# Mutating a minibinder against a TonB C-terminal domain-containing protein

The target is a TonB C-terminal domain-containing protein from Sandaracinus amylolyticus, possibly just one domain of it.

Target sequence: MPEGEEEDVLMDAYAAHVRRYIREYYIRRAQMCFDHESRVDQQAVRGTVVIGFTIQGSGEVTGAQIERNTTGRDALAACLQRQVEDWRLPRPPEGVDELPMQMPFSR

Starting minibinder: SIKKLEKEIDELNDKIMEIQGGGTLDLSDPNSKLPKFFQSFKEYRLSKKYFKELEEKKKELKAEKAKAAAQ

Co-folded model of the target and the binder:
């Protein structure tokens, strides 16, 4: 099997598919975490939470971790972590067993 | 030291996000761009290397914090 260009095309297409999937199915759930935290103290939440995770060959997401949180809100980061733990994403191309990633969420 | 390890972890997180092409799910902008993640097998391999280093540094940091807390 040729390595390089064909695998790169598959990887690029997969990344685009994941981006579309996250926007279509998961963006509103992340918004709910931010909106809930704003209601707790009637203040806008500003900053970024980065959640690291791993996409398994099955499309299952595992290992959701809080990598960075500049919002000052531990409960927000925990809410986003719980959301990401429940993600199901498109299956990676064959030959890719584990696909670690980070997702920055900001407002 | 704890501060050194935290800096190294931040640097690794920065390297990973640079590979992923920047971008953030900006919940105040419905048209914000998500990270590209990767566009090549080379980027995927480099990213996995940095994730492995990140996990090693996190284990070291956890051990150092546990040691400091025992005092």
């Amino acid at each position: 099997m040729p390595e390089g260009e064909e695998e790169d095309v598959l990887m690029d297409a997969y990344a685009a598919h994941v981006r579309r999937y996250i926007r279509e199915y998961y963006i509103r759930r992340a918004q709910m975490c931010f909106d809930h935290e704003s209601r707790v103290d009637q203040q806008a939440v500003r900053g970024t939470v980065v959640i690291g995770f791993t996409i398994q060959g099955s499309g299952e997401v595992t290992g959701a971790q809080i990598e960075r949180n500049t919002t000052g809100r531990d409960a927000l980061a925990a809410c986003l972590q719980r959301q990401v733990e429940d993600w199901r994403l498109p299956r990676p191309p064959e030959g890719v067993d584990e696909l670690p990633m980070q997702m920055p969420f900001s407002r | 030291s704890i501060k050194k390890l935290e800096k190294e972890i931040d640097e690794l997180n920065d390297k990973i996000m640079e590979i992923q092409g920047g971008g953030t799910l900006d919940l105040s902008d419905p048209n914000s761009k998500l990270p590209k993640f990767f566009q090549s097998f080379k980027e995927y391999r480099l990213s996995k290397k940095y994730f492995k280093e990140l996990e090693e540094k996190k284990k070291e940091l956890k051990a150092e914090k546990a040691k400091a807390a025992a005092q």

All the structures and binding outcomes here are computed, and none has been measured.

## The binder's loop and the helices beside it

What happens when the starting design takes F38M, in its loop?

Prediction: affinity is higher, and this candidate becomes the current lead. The phenylalanine rests on the target's M11, L99 and M101, while methionine keeps only the latter two. A flexible chain may fit this greasy patch more comfortably. Elsewhere, binder L34 reaches target R23, and binder T24 gains a hydrogen bond to the backbone of target P104.

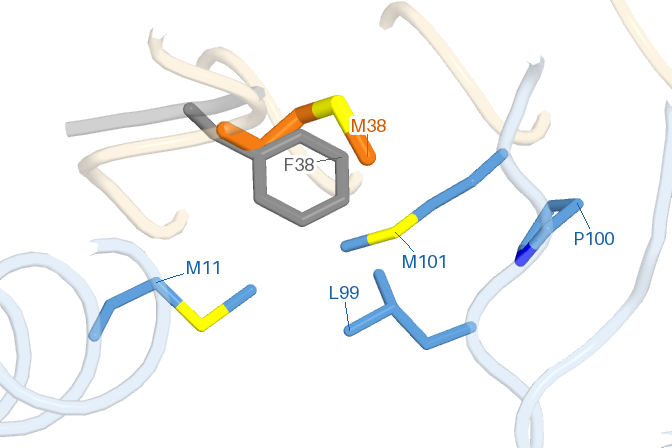
F38M beside target M11, L99, P100 and M101, with the old side chain gray, the new one orange and target residues blue. Here and below, any dashes link polar atoms that lie close in one sampled model; the text follows the consensus of the predictions, so the two can differ.

How does L34M in the loop fare together with F51L in the second helix?

Prediction: the pair is strongly deleterious. M34 still touches the target's R19, I22 and R23 but loses M103. Where F51 spans target P100, M101 and Q102, leucine reaches only P100. Both losses thin the packing, and either could be responsible.

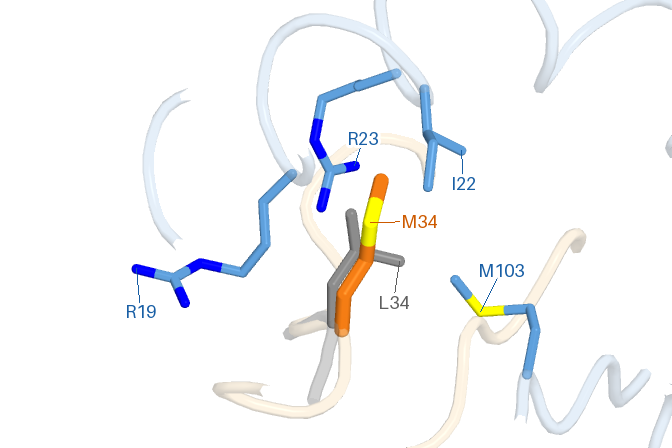
L34M with target R19, I22, R23 and M103.

What about Q20L in the first helix, plus K36M in the loop?

Prediction: affinity is much lower. Q20 lies against the target's Q102 and hydrogen bonds to its backbone, whereas leucine has no polar tip and settles on M101. Position 36 loses its backbone hydrogen bond to target R19, and binder Q39 loses its bond to target D12. The new greasy contacts apparently fail to repay the polar ones.

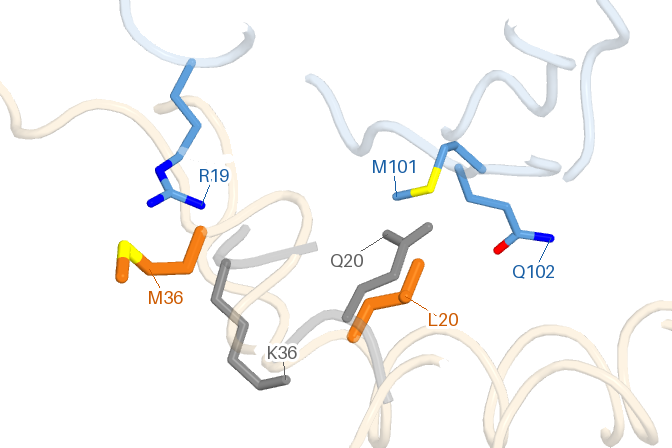
Q20L and K36M with target R19, M101 and Q102.

What follows from combining M38G with F51N?

Prediction: this candidate is inferior to the current lead by the score. Glycine gives up the packing on target L99 and M101 and only grazes M11. N51 keeps just P100 of the ring's three target partners. Both mutations remove hydrophobic surface, a plausible cost that cannot be divided between them.

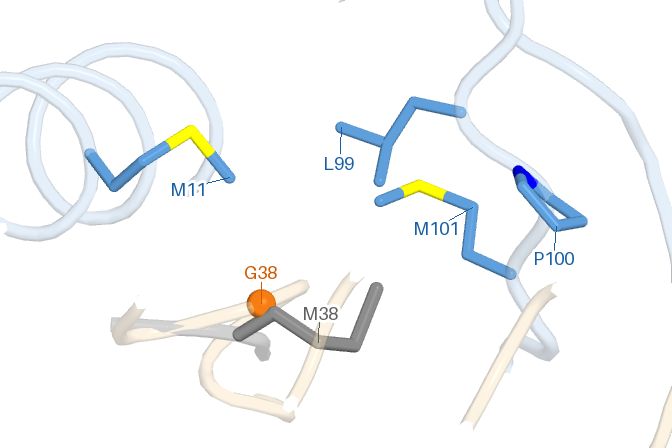
M38G near target M11, L99, P100 and M101.

What does an added hydroxyl do in the loop mutation F37Y?

Prediction: affinity is lower. F37 nestles among the target's V18, R19, I22, M101 and M103. Tyrosine gains a hydrogen bond to the backbone of target Q102, but of those five it keeps only the methionines. In this setting, the bond may not cover the lost packing.

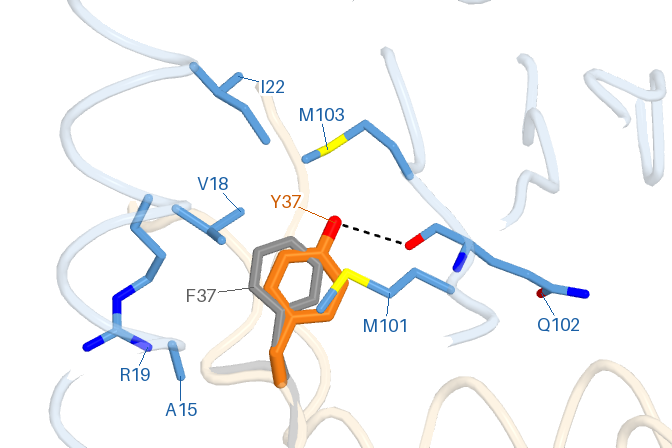
F37Y among target A15, V18, R19, I22, M101, Q102 and M103.

## The loop along the target's helix and last strand

Does removing a charge with D26N matter?

Prediction: the mutation is neutral, and the lead stays. Either side chain only brushes target S106 and R107, so the charge seems to contribute little. The hydrogen bond from binder T24 to target P104 disappears here too, as in every candidate since F38M, so its loss is a poor guide to outcome.

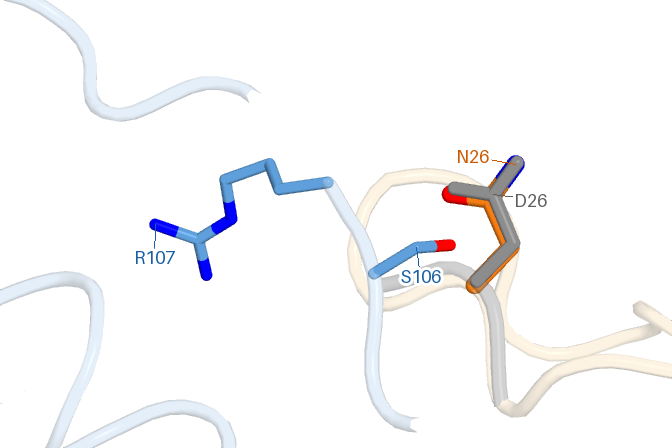
D26N beside target S106 and R107.

How do G23W and F37M work together?

Prediction: they are heavily deleterious. Tryptophan leans on target P104, which glycine hardly reaches, but binder T24 loses its hold there and binder Q20 stops packing on target Q102. M37 retains target V18 and M101 and adds A15, while giving up R19, I22 and M103. Crowding at 23 and an underfilled pocket at 37 are both possible causes.

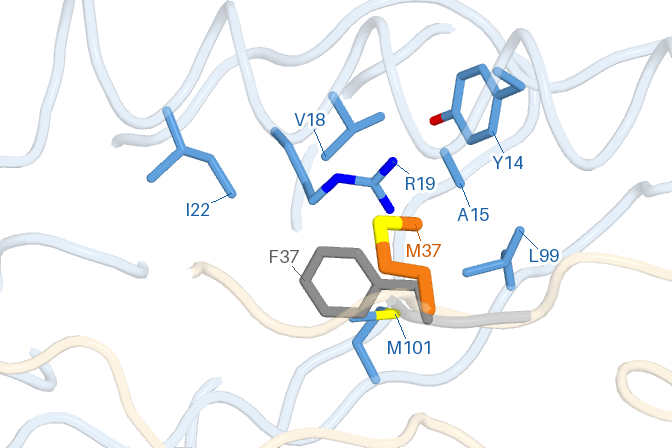
F37M among target Y14, A15, V18, R19, I22, L99 and M101.

What if K36R swaps one positive side chain for another?

Prediction: affinity is lower. Both residues hydrogen bond to target R19 through their backbone, and the contacts offer no clear explanation.

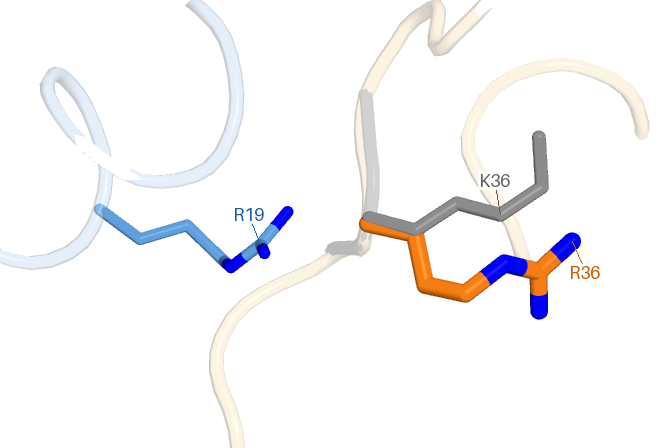
K36R next to target R19.

What does an aromatic ring do in D26Y?

Prediction: the candidate is far inferior by the score. Tyrosine only skims target S106, while binder Q20 and T24 lose their packing on target Q102 and P104. Since asparagine is tolerated here, the likely trouble is bulk that shifts the loop.

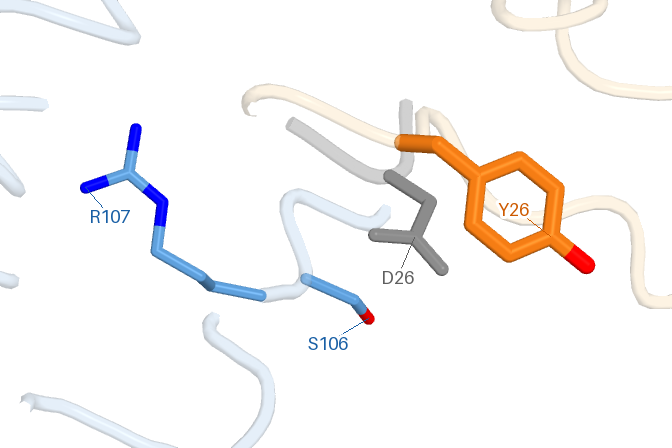
D26Y beside target S106 and R107.

And two neighboring tyrosines, K33Y and L34Y?

Prediction: affinity is sharply lower. K33 scarcely meets target R23, while Y33 lies on target I27 and hydrogen bonds to the P104 backbone. Y34 packs against and hydrogen bonds to target R19, but abandons I22, R23 and M103. Binder Q20 and T24 again lose their packing on target Q102 and P104, suggesting that the rings rearrange the loop.

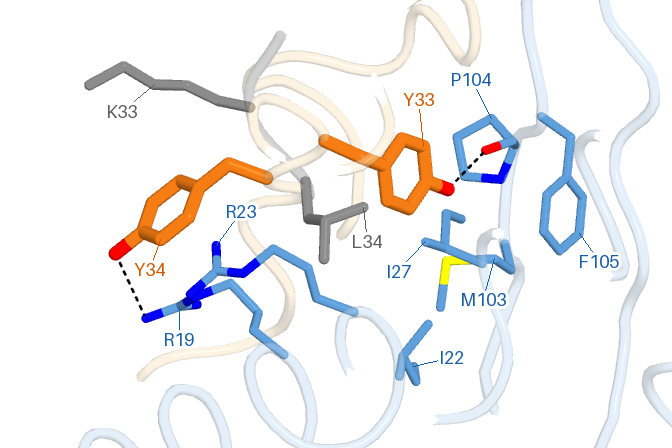
K33Y and L34Y with target R19, I22, R23, I27, M103, P104 and F105.

Where do L25E and P30L take the design?

Prediction: the pair is severely deleterious, and the binder cannot be placed on the target with any confidence. In the lead, L25 sits against target I27 and F105 and pairs its backbone with P104 and S106, while P30 hardly touches target R23. A charge in that greasy site could be costly, as could losing proline's stiffness.

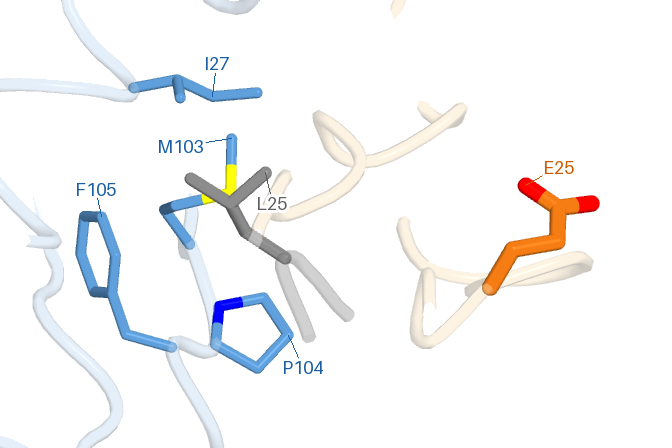
L25E near target I27, M103, P104 and F105, with the variant overlaid on the earlier design's pose.

What happens when G23N accompanies F37Y?

Prediction: affinity is higher, and both mutations enter the current lead. N23, like glycine, makes only glancing contact with target P104. Y37 hydrogen bonds to the target's Q102 backbone and packs on V18 and M101, and binder L25 gains another backbone hydrogen bond to target S106. Because F37Y alone is deleterious, G23N makes the difference in this pairing, perhaps by restricting the loop's shape.

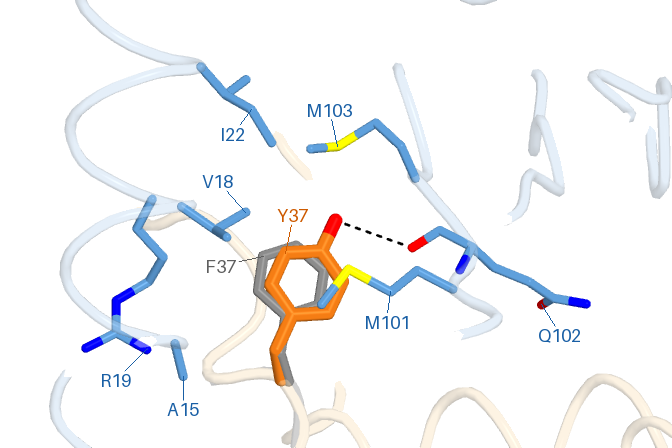
F37Y surrounded by target A15, V18, R19, I22, M101, Q102 and M103.

How does this lead respond to D26N with K36R?

Prediction: affinity is about the same, so neither is kept. Position 26 still brushes target S106 and R107, and position 36 keeps its backbone bond to target R19. The contacts do not show why arginine's earlier penalty is absent.

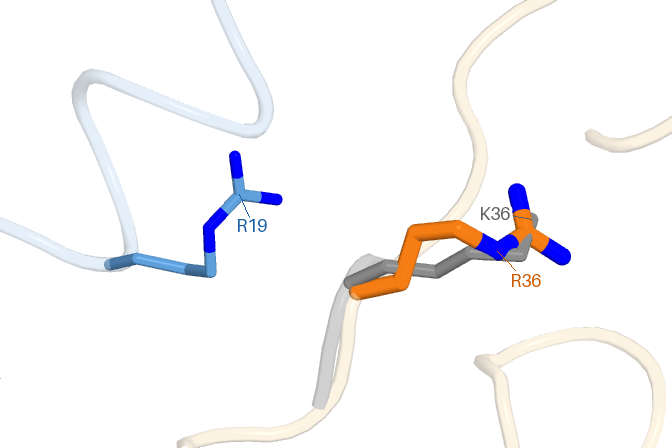
K36R and target R19.

Does D29N, in the middle of the loop, make a difference?

Prediction: it is neutral and is left behind. Neither residue has a lasting contact with the target, which probably makes this charge dispensable.

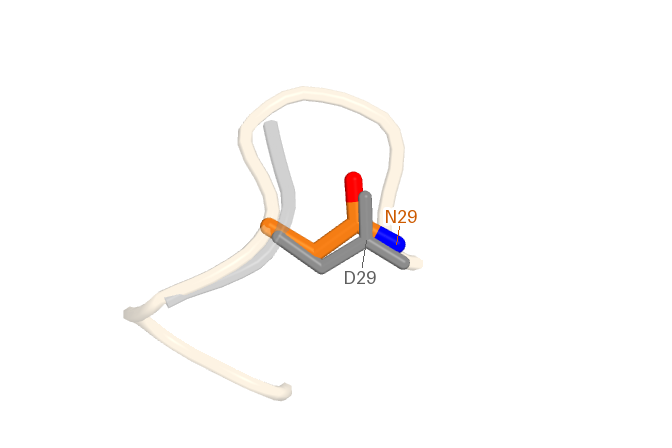
D29N, with no target residue close enough to draw.

## Where the loop meets the binder's helices

What comes of L25V along with F41L, at the start of the second helix?

Prediction: the candidate is inferior by the score. Valine preserves the backbone pairing but trades target I27 and F105 for M103 and P104. L41 keeps target E7 and the backbone bond to D8, while losing M11 and V96. Either smaller side chain might account for the drop.

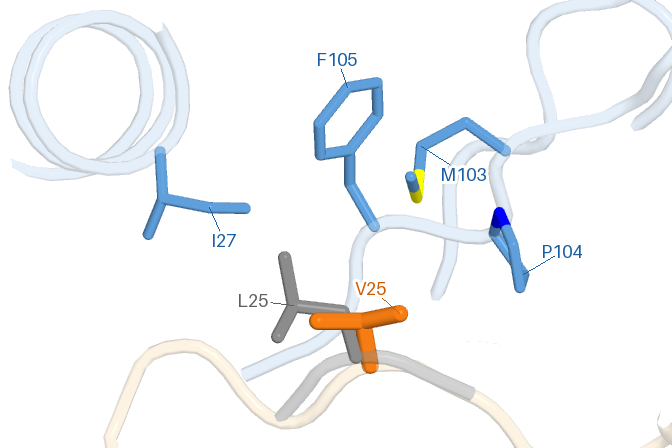
L25V with target I27, M103, P104 and F105.

What about T24V paired with K36R?

Prediction: the combination is beneficial and becomes the current lead. Valine replaces threonine's hydroxyl with a methyl and still rests on target P104, while binder L25 adds contact with target M103. R36 keeps the backbone bond to target R19. A nonpolar group may suit the proline ring better, but T24V is never tested alone.

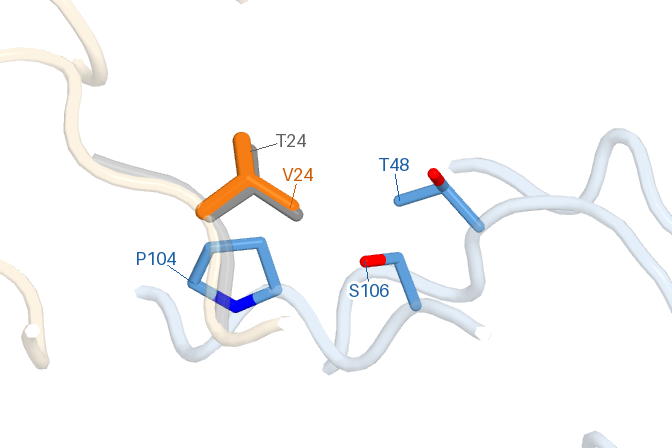
T24V near target T48, P104 and S106.

What does D26N do on this background?

Prediction: the candidate is level with the lead by the score, and D26 stays. Both residues remain at the fringe of target S106 and R107, consistent with their similar size mattering more than charge.

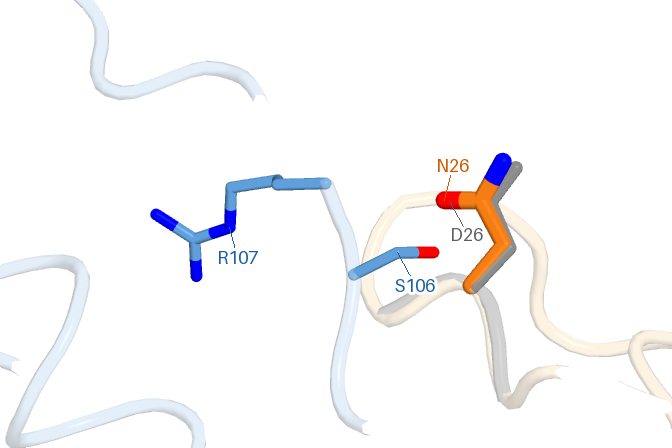
D26N alongside target S106 and R107.

How does F41V fare?

Prediction: affinity is essentially unchanged, and F41 is retained. Valine loses target M11 and V96 but keeps E7 and the backbone bond to D8. The ring's extra reach appears optional.

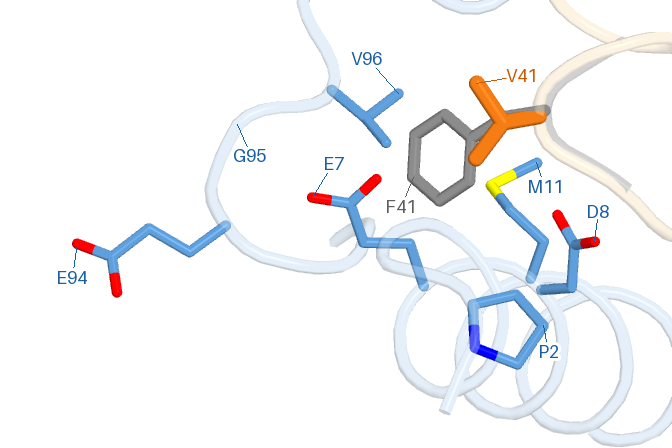
F41V with target P2, E7, D8, M11, E94, G95 and V96.

## What this target wants from a binder

The best design carries G23N, T24V, K36R, F37Y and F38M. Its modelled interface is confident, and its predicted affinity is far higher than that of the starting design.

Final sequence: SIKKLEKEIDELNDKIMEIQGGNVLDLSDPNSKLPRYMQSFKEYRLSKKYFKELEEKKKELKAEKAKAAAQ

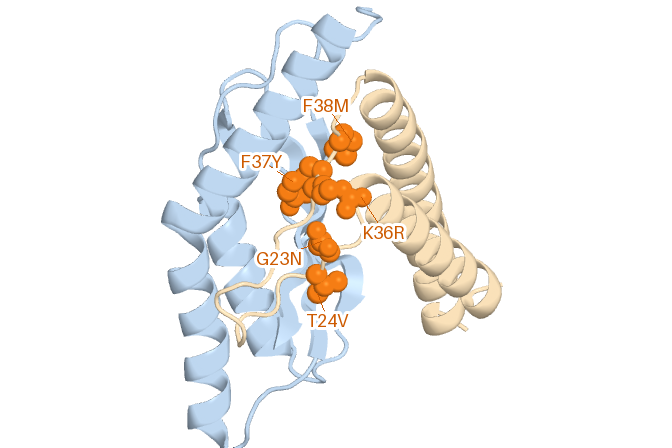
The final complex, with the target pale blue, the binder pale orange and side chains that differ from the start as orange spheres.

The predictions favor a loop that pairs its backbone with target P104 and S106 through binder L25 and L27, with hydrophobic side chains covering the nearby surface. Binder V24 lies on target P104, L25 on I27 and M103, L27 on A30, Q31 and F34, and L34 on R19, I22, R23 and M103. Position 37 seems to suit an aromatic ring against target V18 and M101, with tyrosine favored only alongside N23. At 38, methionine is preferred over phenylalanine against target L99 and M101.

On the binder's helices, the predictions favor keeping Q20 for its bond to target Q102 and F51 for its cover of target P100 to Q102, although both are changed only in pairs. Salt bridges from binder D14, K48 and K58 to target R68, D97 and E67 persist but go untested.

There is predicted freedom to use asparagine at binder positions 26 and 29, or valine at 41, while arginine at 36 depends on context. The changes to avoid are a bulky ring at 26 and, on the evidence of paired mutations, large aromatics at 23, 33 or 34, a charge at 25, and the removal of the side chain at 38.